Side-chain replacements in a minibinder against the Aliivibrio fischeri Smg homolog

A tryptophan on one helix of the protein Smg homolog from Aliivibrio fischeri stands out in the site considered here, among phenylalanine, tyrosine, methionine and leucine side chains bordered by acidic residues. The binder is a two-helix design of 73 residues. All structures and outcomes are computed rather than measured, so every effect on binding is a prediction.

Target sequence: MMDVLMYLFETYIHSDVELNVEQEKLEDELLKAGFHQEAVYKALDWLEDLARLQDTDEHARVATGTSTSMRIYTQQEIDGINTACRGFLLFLEQIKVLTSETREMVIEQVMALETDELSLDDLKWVVLMVLFNVPGQESAYTQMEELLYTSDVGLTH

Starting binder sequence: SEEERLERMEEEQREKLRKLRKEANKAVEEGKGAGEEKQAEALAKMIIINLIWYATLKFMLILIKELNRVRRQ

Predicted structure:
Amino acid sequence: MMDVLMYLFETYIHSDVELNVEQEKLEDELLKAGFHQEAVYKALDWLEDLARLQDTDEHARVATGTSTSMRIYTQQEIDGINTACRGFLLFLEQIKVLTSETREMVIEQVMALETDELSLDDLKWVVLMVLFNVPGQESAYTQMEELLYTSDVGLTH
Amino acid sequence: SEEERLERMEEEQREKLRKLRKEANKAVEEGKGAGEEKQAEALAKMIIINLIWYATLKFMLILIKELNRVRRQ
């Protein structure tokens, strides 16, 4: 699954692919590249779930982030999302980049990766992907993008 | 100069990101209220838009890091 996602992301860096590529052709291209069918379907399902955030968030306008308590994680979530990553999610919620609804969307997409080890950089990218796809989150997306611009070079600029 | 070249490349990627946002909004609108076949087409377009967006943003972040390095001396 992760290998298929990385291949897809790297392929589009080097090509001027038009938006007219059909889903059936995308699946065929991945199979021709030598990936196992199961890994291809899992990766495409993950991308589909991400894209569906555009459709399911018409009710996401109601902010419920009035709680001052930390989000309680299940043991399965703790195993997949380490302390640094959970602290980063809390920070993003404190500075209003994430709402309780978008936080839950991020956690769901992270858990669906089924990875043994999620890096903080991986989490930052999942956050951006969620905010890009959720309607009405353009301000939050911009804030998150700016955090990336400053975090890797020097925080004093 | 190297700085001016990197600035032009960054601006090209920012424009591409803006176009991708427009295409994403358009794809969502085309799928709303449509039948299952049109909704599936809109979803497929969104998947491709996400792939191109990721690649574009990743390249832009590399350009920004290099610009900051050049400007710092």

Each variant makes replacements in the binder and is compared with the best design so far, from which it is built.

The model estimates that Ala44Ser/Ile52Gln/Phe59Tyr boosts binding. Binder position 52 gives up its packing against target Tyr12 and lies lightly against target Glu18 and Leu19, a loop where a polar amide may be at ease. Binder Ser44, like the alanine before it, grazes target Gln23, and binder Tyr59 brushes target His14. These faint contacts do not single out a cause. All three replacements are carried forward.

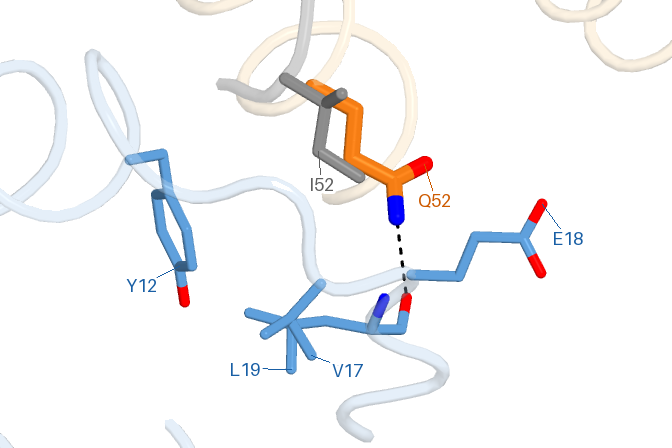
Ile52Gln near target Tyr12, Glu18 and Leu19, with the old side chain in gray, the new in orange and target residues in blue. Here and below, any dashes link polar atoms that lie close in one sampled model; a bond that most other predictions lack is treated as absent in the text.

The Tyr54Ile replacement seems to hurt predicted binding badly. The binder's tyrosine rests against target Phe9, Trp125 and Met129, whereas isoleucine misses Trp125. A short, branched side chain probably fills this aromatic patch less well than a ring.

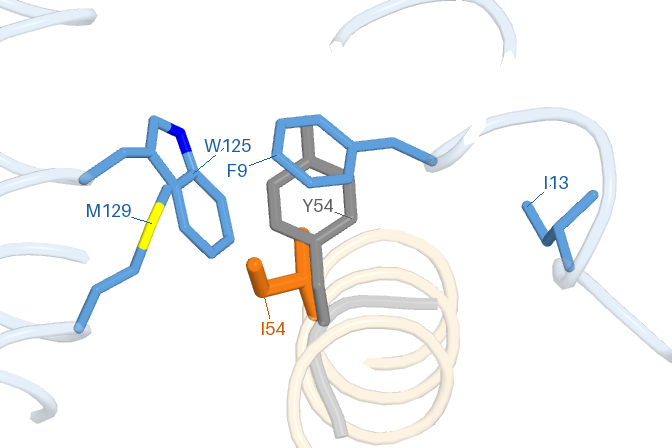
Tyr54Ile with target Phe9, Trp125 and Met129.

With Gln52Leu/Tyr54Trp/Leu57Val, the binder is predicted to grip the target far worse. Binder Leu52 settles against target Val17, Glu18 and Val21, but the new tryptophan loses target Trp125 and the valine falls short of target Glu145. Nonpolar contact with the loop apparently cannot offset the other changes.

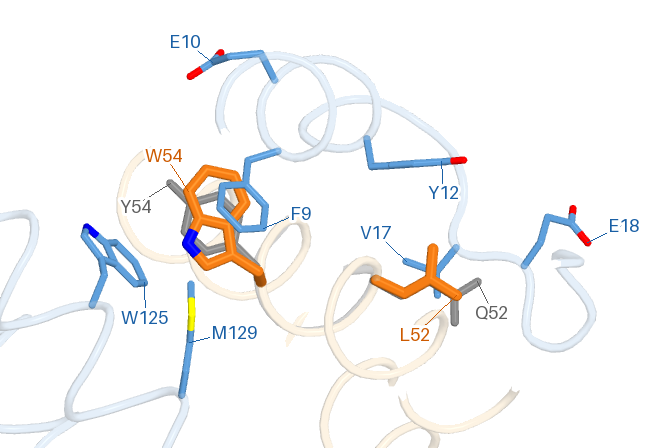
Tyr54Trp and Gln52Leu with target Phe9, Val17, Glu18, Trp125 and Met129.

Introduced into the best design so far, Glu10Ile/Tyr54Phe produces no net change in computed binding and is not kept. Binder position 10 makes no lasting contact either way. Binder Phe54 extends to target Leu128, Phe132 and Tyr141, while binder Trp53 loses target Leu128 and Met129, suggesting that packing is merely redistributed.

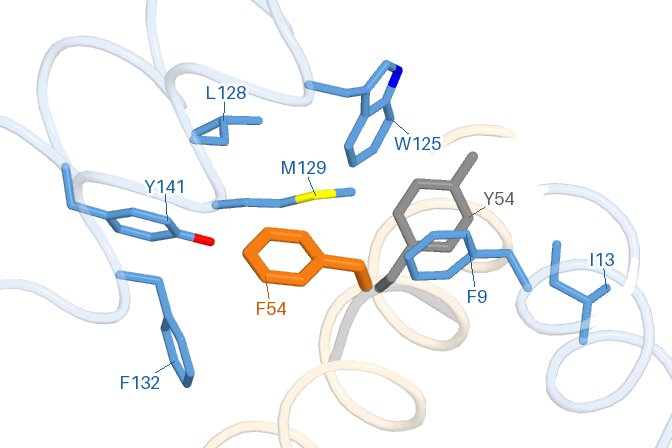
Tyr54Phe among target Phe9, Trp125, Leu128, Met129, Phe132 and Tyr141.

If Arg21Met is introduced, binding is expected to weaken. The binder's arginine lies against target Phe132 and hydrogen-bonds to its backbone. Methionine cannot donate that bond and rests on target Tyr141 instead.

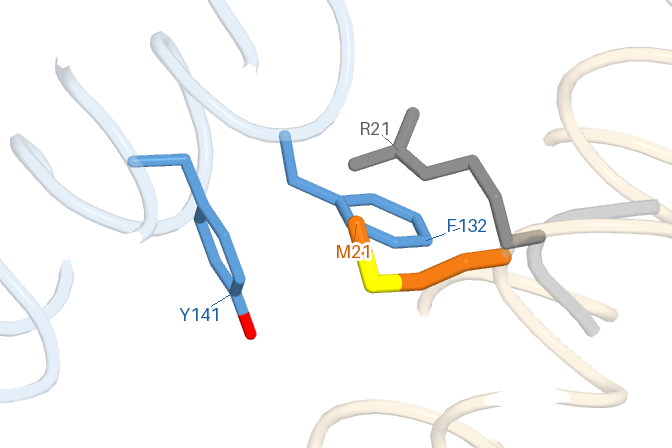
Arg21Met beside target Phe132 and Tyr141.

The model estimates that Arg21Lys diminishes binding. Lysine preserves the charge, the packing against target Phe132 and the backbone hydrogen bond, so the contacts do not explain the loss. Arginine's longer reach and flat guanidinium group may offer better geometry.

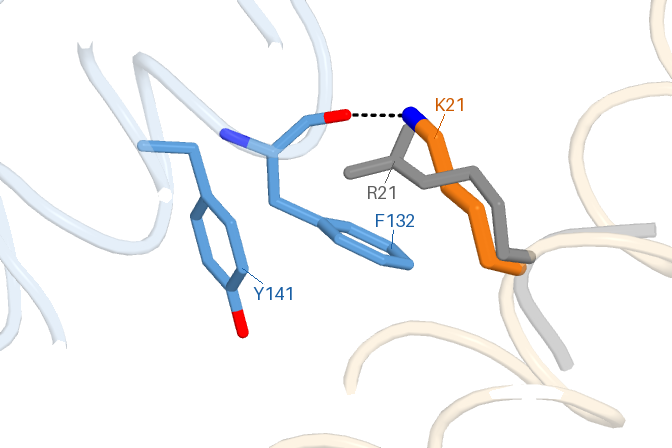
Arg21Lys beside target Phe132 and Tyr141.

On its own, Tyr54Phe seems to hurt modelled binding. The ring still meets target Phe9, Trp125 and Met129, although binder Ala55 loses target Tyr12. The missing hydroxyl has no hydrogen bond to the target in the parent design, so the cause is unclear.

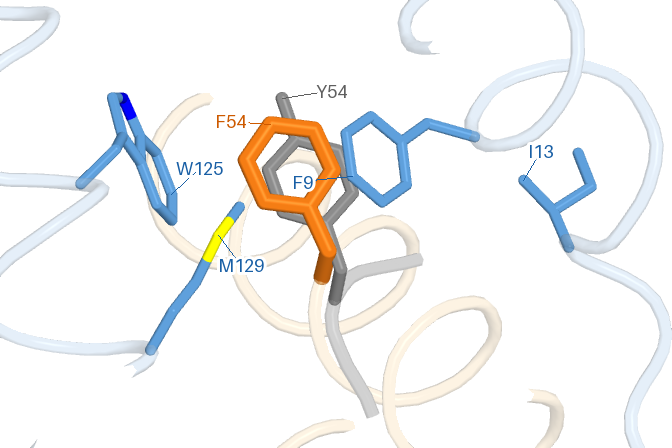
Tyr54Phe with target Phe9, Ile13, Trp125 and Met129.

With Arg21Trp/Tyr54Trp/Leu61Arg, the predicted grip is far worse. Binder Trp21 retains packing against target Phe132 but lacks the backbone bond. Binder Arg61 trades target Leu148 and Tyr149 for a salt bridge to target Asp152. Binder Trp54 adds target Leu5, yet binder Leu51 and Ala55 both leave target Tyr12. Any of these losses could contribute.

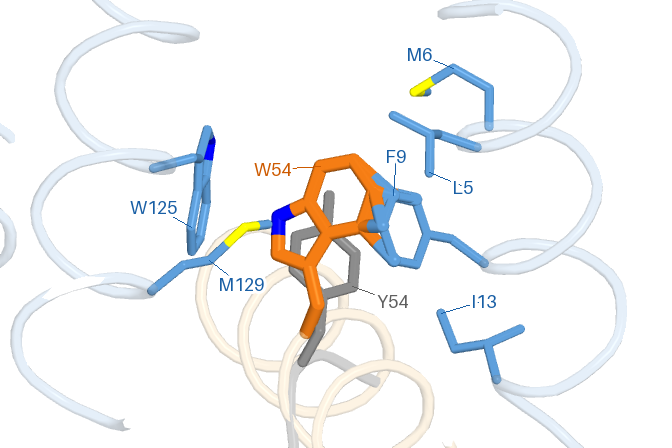
Tyr54Trp with target Leu5, Phe9, Trp125 and Met129.

Introduced into the best design so far, Glu10Ile/Ala24Phe produces a gain in predicted binding. Binder Ala24 only grazes target Phe132, whereas phenylalanine lies against target Gln54, Phe132 and Asn133, plausibly filling unused space. Binder Ile10 has no persistent contact, but an indirect contribution cannot be excluded. Both replacements are carried forward.

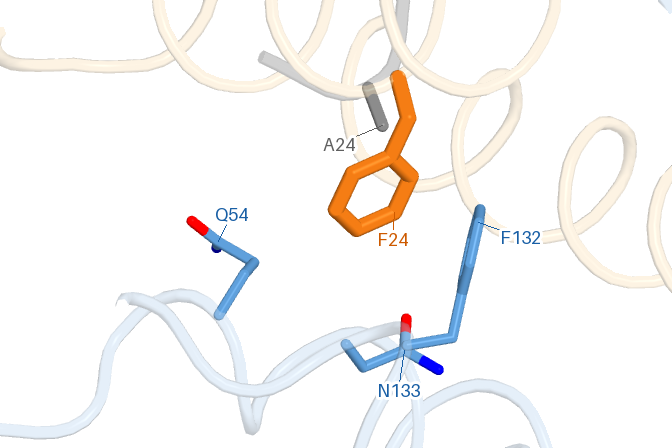
Ala24Phe with target Gln54, Phe132 and Asn133.

If Met46Lys/Ala55Ile/Leu57Phe is introduced, binding is expected to weaken greatly. Binder Lys46 exchanges packing against target Gln54 for a salt bridge to target Asp55. Binder position 55 moves from target Tyr12 and Ile13 to Leu8 and Phe9, and binder Phe57 meets target Trp125, Leu128 and Leu148. The whole binder shifts, perhaps to accommodate the added bulk, and its Leu51 loses target Phe9 and Tyr12.

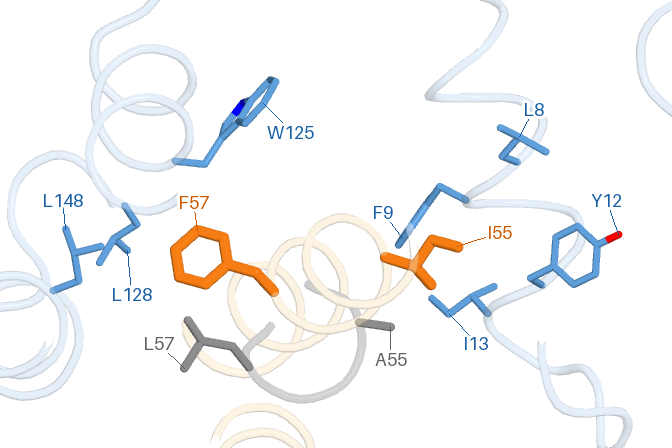
Leu57Phe and Ala55Ile with target Leu8, Phe9, Tyr12, Trp125, Leu128 and Leu148.

The model estimates that Asn50Gln sharply diminishes binding. Glutamine still contacts target Phe132 and hydrogen-bonds to target Asn133. However, binder Phe24, Leu57 and Leu61 lose target Asn133, Glu145 and Trp125, respectively. Maintaining the bond with a longer side chain may disturb the surrounding fit.

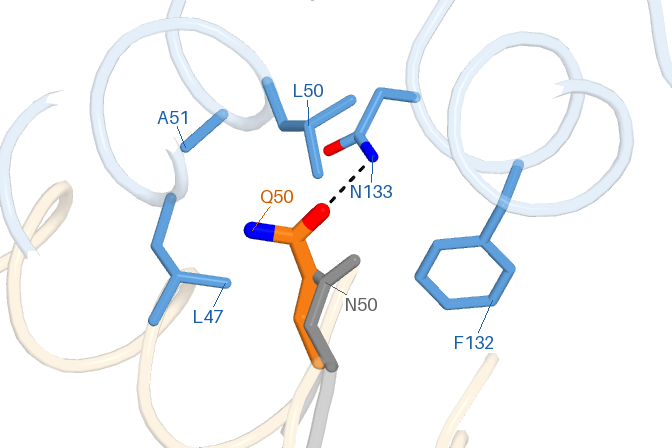
Asn50Gln with target Leu47, Phe132 and Asn133.

The Arg21Phe/Lys58Tyr pair seems to hurt computed binding severely. Binder Tyr58 keeps target Trp125 and reaches Leu155 and His157 at the target's tail, while binder Phe21 cannot hydrogen-bond to the backbone of target Phe132. Contacts with a possibly mobile chain end may be poor compensation, though the two effects are not separated.

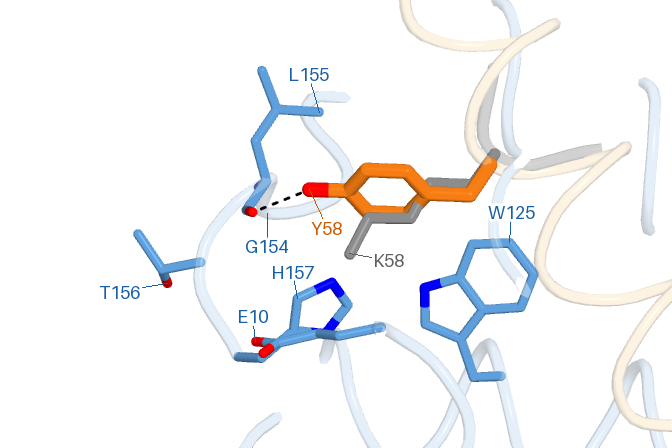
Lys58Tyr with target Trp125, Leu155 and His157.

With Arg21Lys/Phe24Lys/Leu57Tyr, the binder is modelled to hold the target far more weakly. Binder Lys21 pairs with target Glu138, binder Lys24 takes over the backbone bond to target Phe132, and binder Tyr57 hydrogen-bonds to target Glu145. These polar gains apparently do not make up for removing the ring at binder position 24 and for lost packing by binder Asn50, Met60 and Leu61.

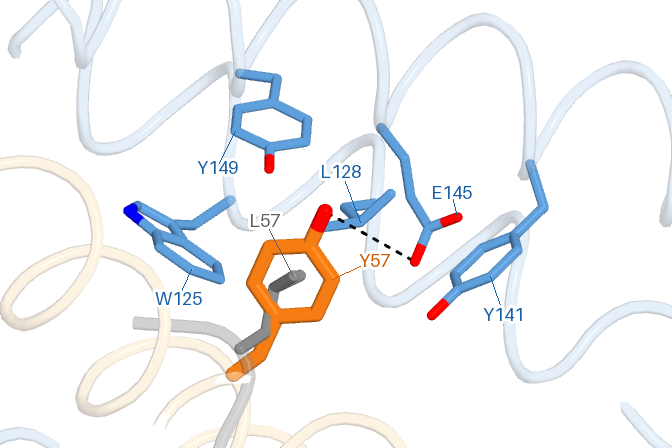
Leu57Tyr with target Trp125, Leu128 and Glu145.

Placed in the best design so far, Arg72Leu produces no net change in predicted binding and is not retained. The binder's arginine only skims target Val153, Gly154 and Thr156, and leucine finds no stable partner, so this position seems peripheral.

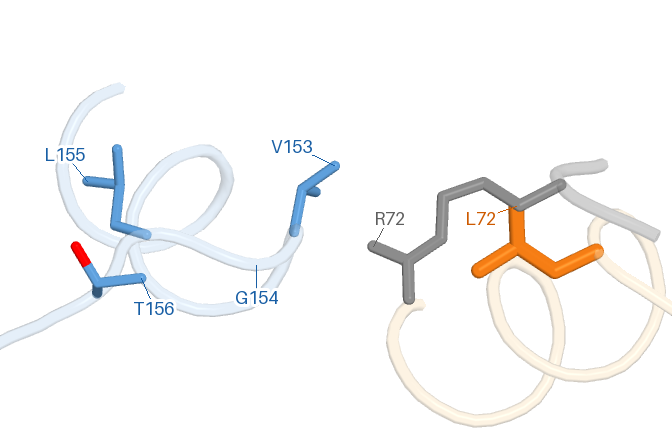
Arg72Leu near target Val153, Gly154 and Thr156.

If Tyr54Phe is introduced into the binder now carrying Ile10 and Phe24, binding is expected to stay about the same. The ring adds target Leu128, Phe132 and Tyr141, but binder Arg21 loses its backbone bond and binder Phe24 loses target Asn133. The changes may cancel, and tyrosine stays.

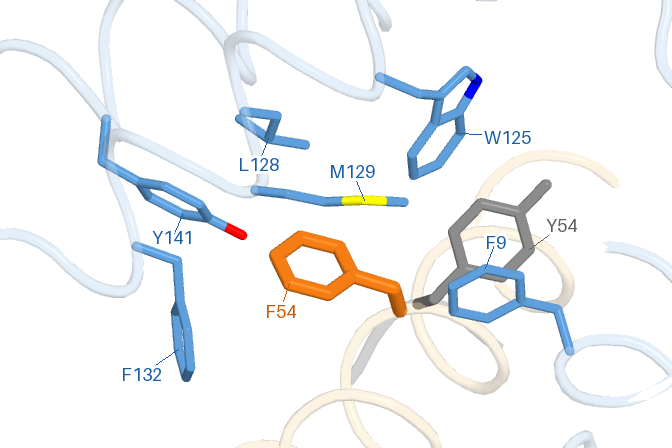
Tyr54Phe among target Phe9, Trp125, Leu128, Met129, Phe132 and Tyr141.

The model estimates that Leu43Gln/Tyr54Leu greatly diminishes binding. Binder Gln43 hydrogen-bonds to the backbone of target Glu48 but gives up target Ala51 and Arg52. Binder Leu54 keeps the tyrosine's partners, though touching the same residues need not mean fitting them equally well. Either replacement could be responsible.

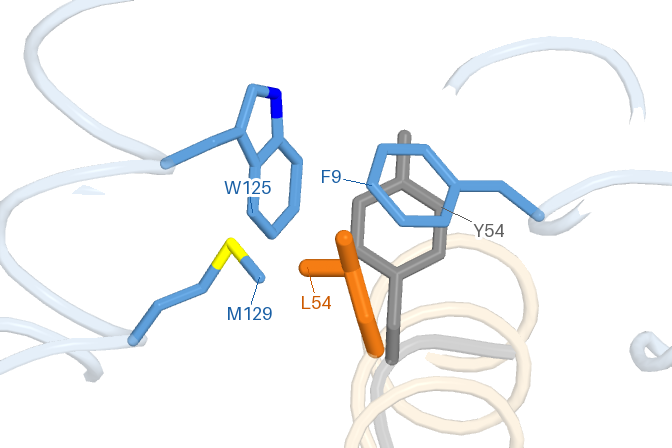
Tyr54Leu with target Phe9, Trp125 and Met129.

The Trp53Leu replacement seems to help predicted binding. Leucine keeps target Met129 and Phe132 while surrendering target Leu128 and Tyr141, including a hydrogen bond to the latter. The binder repositions: its Arg14 forms a salt bridge with target Glu145, and its Tyr54 meets target Leu5 and hydrogen-bonds to that residue's backbone. Although binder Met46, Asn50 and Leu51 lose some packing, the smaller side chain may allow better seating overall. The replacement is kept.

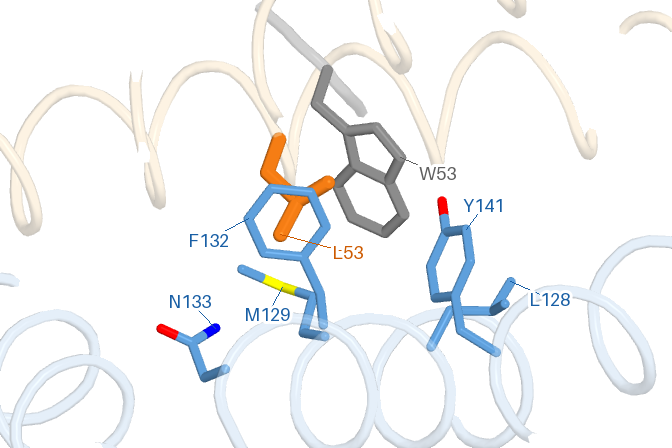
Trp53Leu with target Leu128, Met129, Phe132 and Tyr141.

The best design overall carries Glu10Ile/Ala24Phe/Ala44Ser/Ile52Gln/Trp53Leu/Phe59Tyr. It is predicted to bind far better than the start, and its interface is modelled with confidence.

Final binder sequence: SEEERLERMIEEQREKLRKLRKEFNKAVEEGKGAGEEKQAEALSKMIIINLQLYATLKYMLILIKELNRVRRQ

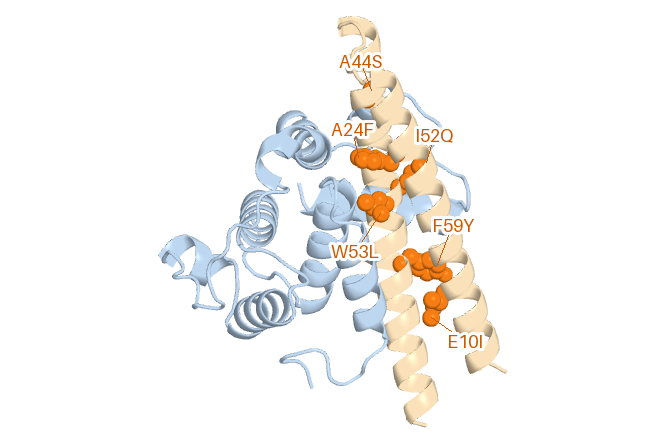
The whole final complex, with the target in pale blue, the binder in pale orange and side chains that differ from the start as orange spheres.

The predictions favor a largely nonpolar second helix with well-placed polar groups. Binder position 54 prefers tyrosine against target Phe9, Trp125 and Met129. Phenylalanine at best matches it, isoleucine does far worse, and tryptophan and leucine appear only in poorly ranked combinations. Around target Phe132 and Asn133, the favored binder residues are arginine at 21 for the backbone bond, the short amide of asparagine at 50, leucine rather than tryptophan at 53, and phenylalanine at 24, the last tested together with isoleucine at 10.

In the final model, binder Leu43, Ile47, Leu51, Ala55, Leu57, Tyr59, Leu61 and Ile64 extend the packed surface, while binder Arg14 and Lys65 pair with target Glu145 and Asp121. The predictions disfavor replacing binder Arg21 or lengthening binder Asn50. Less certainly, because the evidence comes from combined replacements, they also disfavor adding bulk at binder positions 55 and 57, or trading nonpolar packing at 24, 43 and 61 for polar contacts.